# Fitting a nanobody to a DUF1330 protein

A tyrosine on a β-strand marks this site on a DUF1330 domain-containing protein from Gammaproteobacteria, with further strands and a helical surface beside it.

Target sequence: MPAFLIVHSKLTDADAFEHYVKAAGPSLERYQGTYLLGGSLSEVLEGSHDKDRTVIFQFPSIEDAKSWYQSEEYRSVKPLREHTGAFDFVLVNSF

Starting nanobody: QVQLVESGGGLVQAGGSLRLSCAASGFTIRDLVVGWYRQAPGKEREFVAAIVVDIALTYYADSVKGRFTISRDNAKNTVYLQMNSLKPEDTAVYYCAVLRAGLVKREEDYDYWGQGTQVTVSS

Residues are numbered sequentially along each chain, not by an antibody convention, and all changes were to the nanobody. The structures and outcomes were computed, not measured, with each effect judged at the modelled interface.

At the start, the nanobody's V33, V52, Y59 and V104 surrounded that tyrosine, target Y35. Its CDR2 loop reached the helical surface, while CDR3 met the strand. Each variant was built on, and compared with, the best design so far.

## The helical surface and the strand edge

L57->I with G102->V was predicted to diminish binding sharply, and the variant had no reliable pose. L57 in CDR2 had rested on target V21 and F57, while G102 in CDR3 had made a backbone hydrogen bond with the backbone of target L36. Valine may have crowded that close approach, although the two changes were not separated.

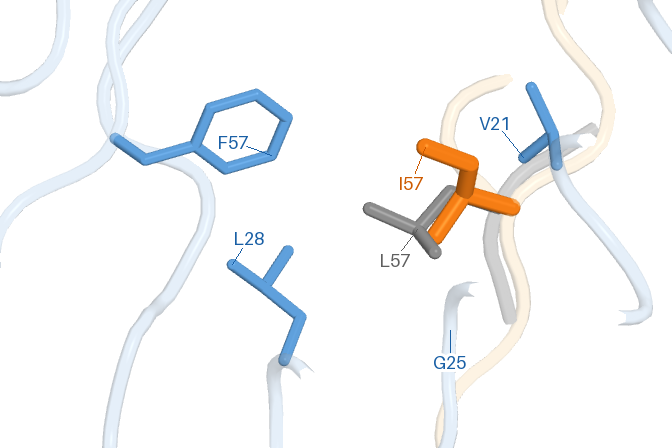
L57->I, laid onto the earlier pose near target V21, L28 and F57, with the old side chain gray, the new one orange and the target's residues blue. Here and below, any dashes link polar atoms that lie close in one sampled model; the text follows the consensus of the predictions, so the two can differ.

V52->T with R100->G gave a predicted loss. In CDR2, threonine still lay against target Y35, and CDR3 position 100 remained peripheral. Elsewhere, new packing appeared, but salt bridges from framework R72 to target E18 and from CDR3 K105 to target E29 disappeared, perhaps reflecting a shifted fit.

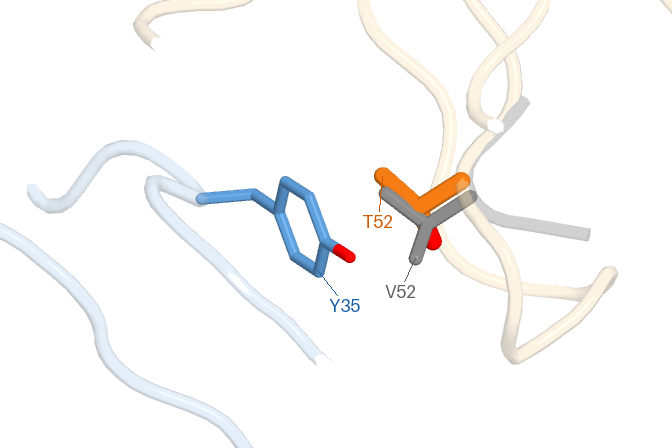
V52->T beside target Y35.

R30->E with L99->A left predicted binding about the same. CDR1 position 30 had no lasting contact with either charge, and CDR3 L99 had only grazed target Y35, so there was apparently little to lose.

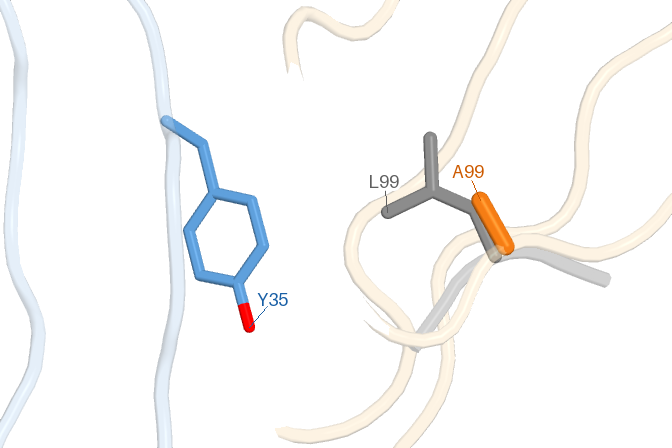
L99->A near target Y35.

Pairing L57->S with A101->F brought a large predicted loss and no dependable pose. Small, polar serine would cover target V21 and F57 poorly. Phenylalanine also added bulk in CDR3, where alanine had brushed target L36 and L37, so either change could have been responsible.

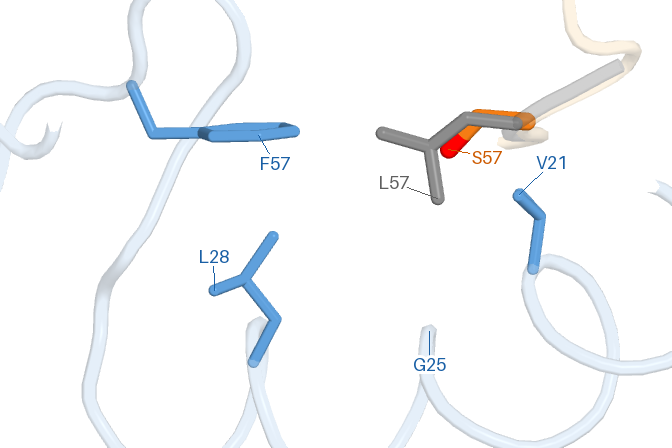
L57->S near target V21, L28 and F57.

A56->V with G102->S was predicted to diminish binding greatly, leaving the pose uncertain. A56 in CDR2 had sat against target E18, and G102 against the backbone of target L36. Both changes enlarged small residues where room may have been scarce.

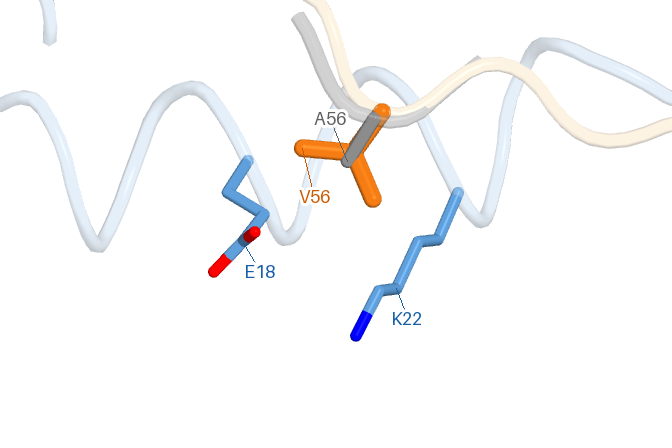
A56->V near target E18 and K22.

For I55->L with L57->V, the predicted loss was large, with no convincing pose. The original CDR2 pair had covered target F17, V21 and F57. Both replacements were hydrophobic, which suggests that this patch required the right length and branching as well.

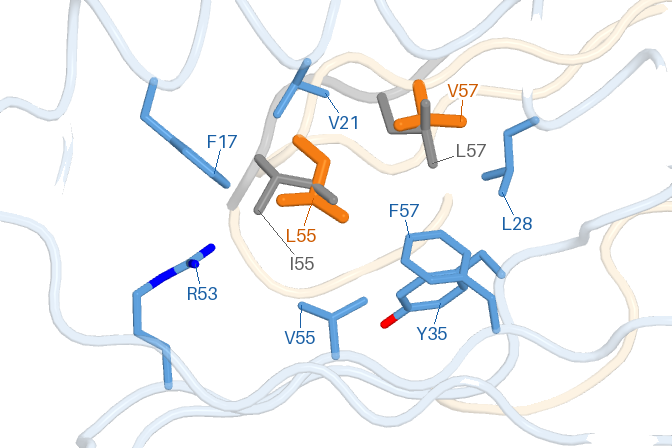
I55->L and L57->V with target residues including F17, V21 and F57.

## Around target Y35 and E29

Y59->I with R100->K produced a steep predicted loss, and the variant could not be placed reliably. Y59 in CDR2 had both packed against target Y35 and hydrogen-bonded to its backbone, whereas R100 had only skimmed it. Isoleucine has neither the ring nor the hydroxyl, making it the likelier cause.

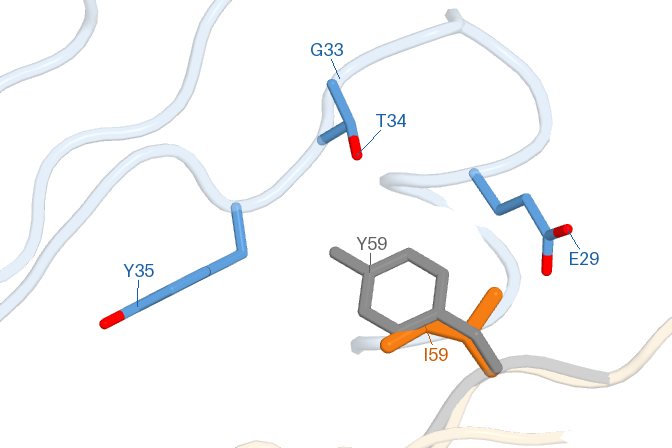
Y59->I, laid onto the earlier pose near target E29, T34 and Y35.

L57->I with V104->Y was predicted to diminish binding. Isoleucine kept the contacts with target V21 and F57, but CDR3 position 104 moved from target Y35 to T34. The nanobody's I55, A56 and K105 lost their respective contacts with target F17, E18 and E29. Since a pose survived with I57, G102->V probably contributed to the first variant's result.

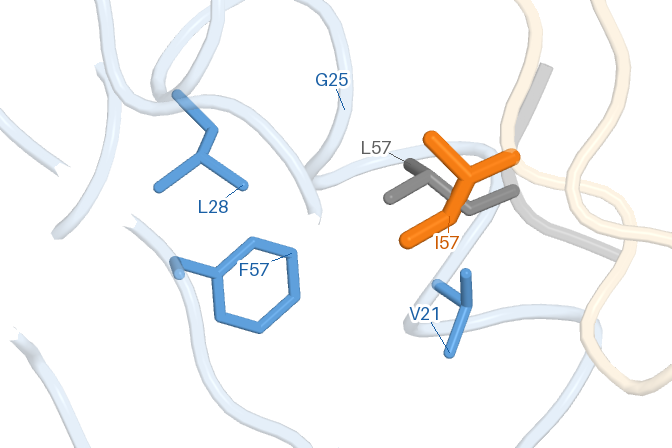
L57->I near target V21, L28 and F57.

A predicted loss followed R100->K with K105->G. Lysine at 100 stayed marginal, while glycine at 105 gave up the salt bridge to target E29, the more plausible cost. That K100 allowed a pose also pointed toward Y59->I in the earlier pairing.

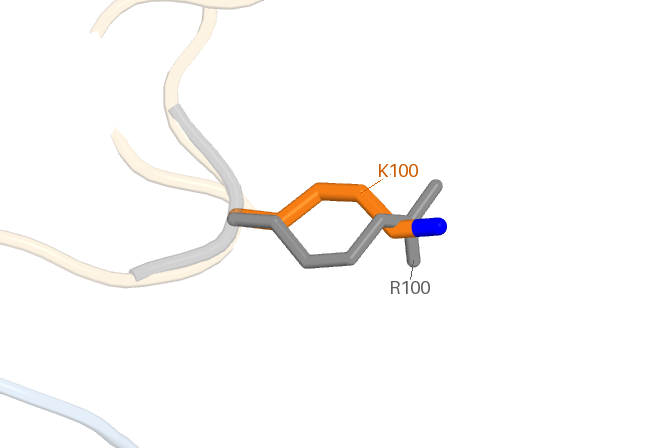
R100->K, with no target residue close enough to be drawn.

Y59->D with G102->S was predicted to diminish binding severely, and no trustworthy pose emerged. The original residues had hydrogen-bonded to the backbone of target Y35 and L36. Changing both may have undermined the nanobody's hold on that strand.

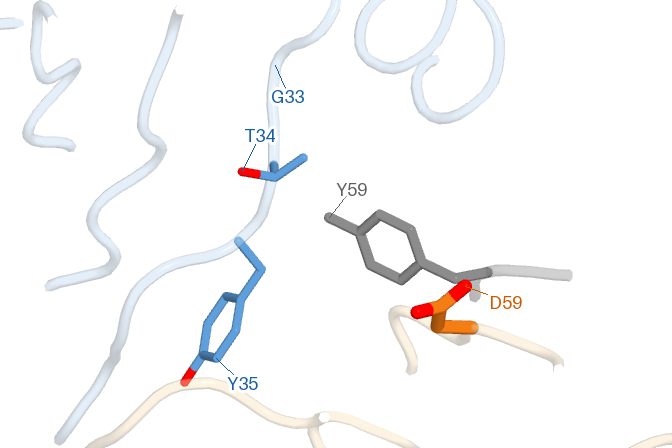
Y59->D near target G33, T34 and Y35.

## The strand face and the CDR3 contacts

D54->F with K105->R was predicted to boost binding, and both changes were carried forward. CDR2 position 54 exchanged a salt bridge with target R53 for packing against target Y35, G38, R53 and V55. Arginine at 105 preserved the bridge to target E29, and the nanobody's R100 gained a backbone hydrogen bond to target Y35. Covering nonpolar surface may have outweighed the lost charge pair, though neither change was tested alone.

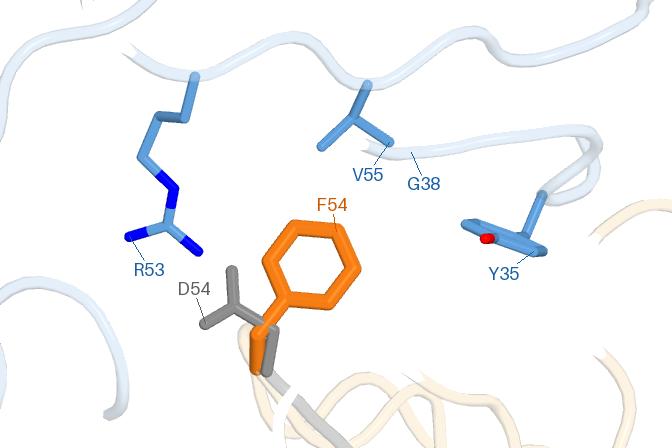
D54->F among target Y35, G38, R53 and V55.

L103->R with V104->P gave a predicted gain and became the best design so far. In CDR3, L103 had only brushed the target, whereas arginine settled against target T34. Proline kept the contact with target Y35, and the nanobody's Y59 gained packing on target E29. However, its F54 and R100 lost their packing and hydrogen bond, respectively, with target Y35, and framework K65 lost its bridge to target E29. Proline may have steadied the loop, but the contacts alone did not explain the gain.

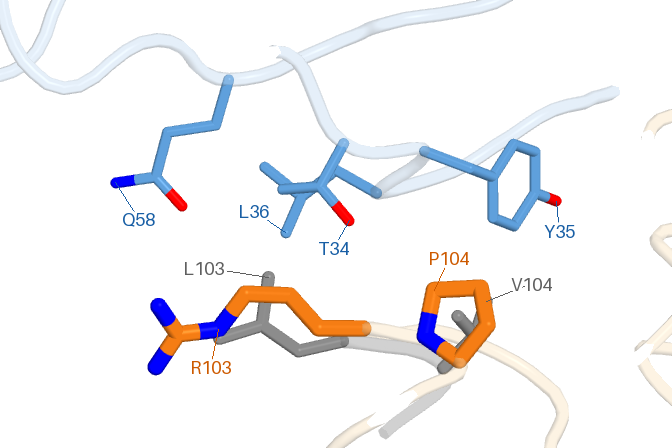
L103->R and V104->P beside target T34, Y35, L36 and Q58.

On its own, R105->Y was predicted to diminish binding. Tyrosine leaned on target T34 instead of pairing with target E29. The nanobody's K65 regained its bridge to that glutamate, while Y59 lost its packing there. This single change supported the value of a positive charge at 105.

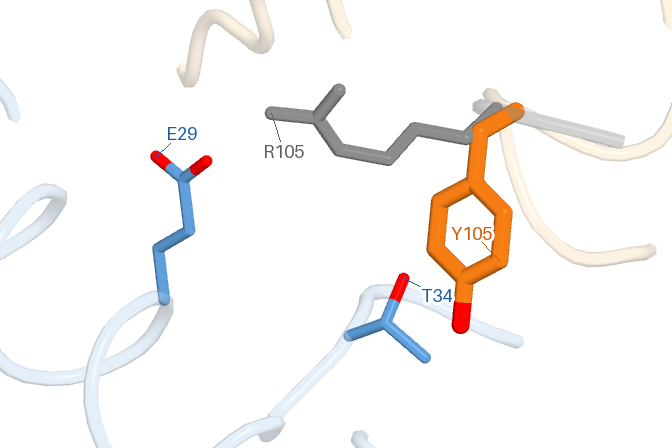
R105->Y near target E29 and T34.

Combining A56->G with R105->E led to a large predicted loss. Glycine gave up alanine's packing on target E18, and glutamate replaced the bridge to target E29 with a faint contact at target T34. The nanobody's Y59 also lost its packing on target E29. Repulsion between like charges may have compounded the missing methyl group.

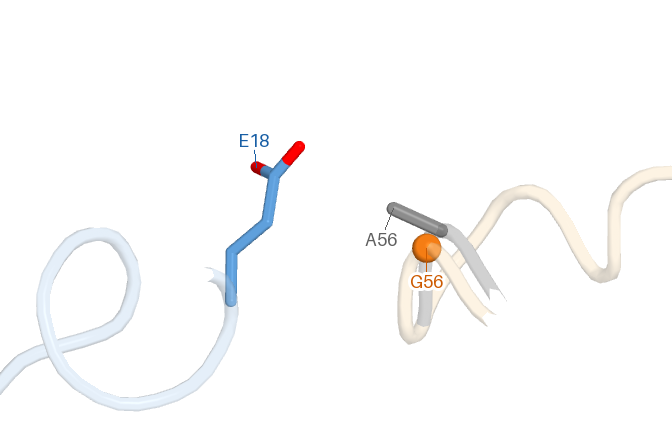
A56->G beside target E18.

F54->M alone brought a predicted gain and was kept. Phenylalanine had lain against target G38, R53 and V55. Methionine traded target V55 for G39 and added a backbone hydrogen bond to target R53. Its flexible chain probably followed this glycine-rich surface better than a rigid ring.

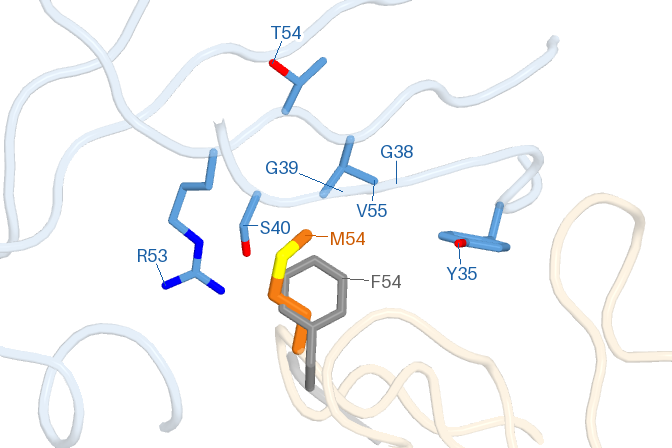
F54->M with target residues including G38, G39, R53 and V55.

With A101->V, predicted binding was essentially unchanged, and alanine was retained. Valine packed against target L37, which alanine had only grazed, but this closer CDR3 contact brought no evident benefit.

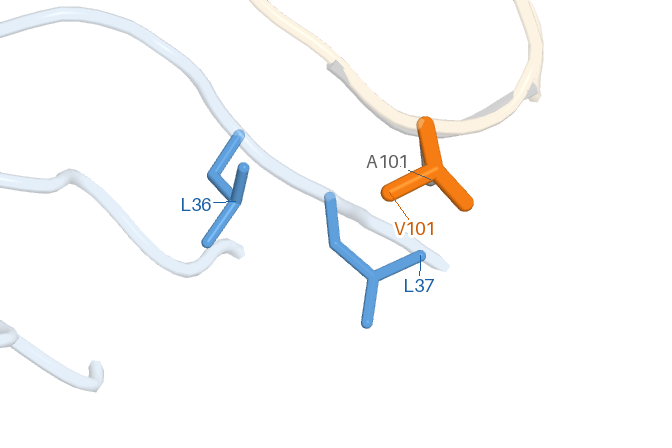
A101->V beside target L36 and L37.

## The whole interface

The best design overall carried D54->M, L103->R, V104->P and K105->R. It was predicted to bind far better than the start, with a confidently modelled interface. Its unchanged D31 in CDR1 also packed against target G39 and hydrogen-bonded to target S40.

Final nanobody: QVQLVESGGGLVQAGGSLRLSCAASGFTIRDLVVGWYRQAPGKEREFVAAIVVMIALTYYADSVKGRFTISRDNAKNTVYLQMNSLKPEDTAVYYCAVLRAGRPRREEDYDYWGQGTQVTVSS

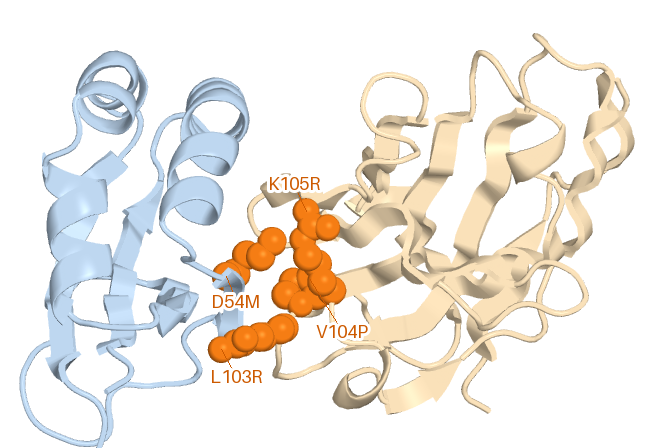
The final complex, with the target pale blue, the nanobody pale orange and side chains that differ from the start as orange spheres.

The predictions favored a nanobody that enclosed target Y35 with V33, V52 and P104, and held the strand's backbone through Y59 and G102. They favored nonpolar I55 and L57 over target F17, V21 and F57, and a small A56 against target E18. Evidence for retaining these CDR2 residues and G102 came from paired changes, so their individual importance remained uncertain.

The clearest predicted preferences, each backed by a single change, were for flexible, hydrophobic methionine at 54 over target G38, G39 and R53, and positively charged arginine at 105 facing target E29. R103 with P104 was favored as a pair, while the changes tried at 30 and 99, and valine at 101, mattered little. The predictions argued against enlarging G102, replacing Y59, reshaping the hydrophobic CDR2 contacts, or removing or reversing the charge at 105.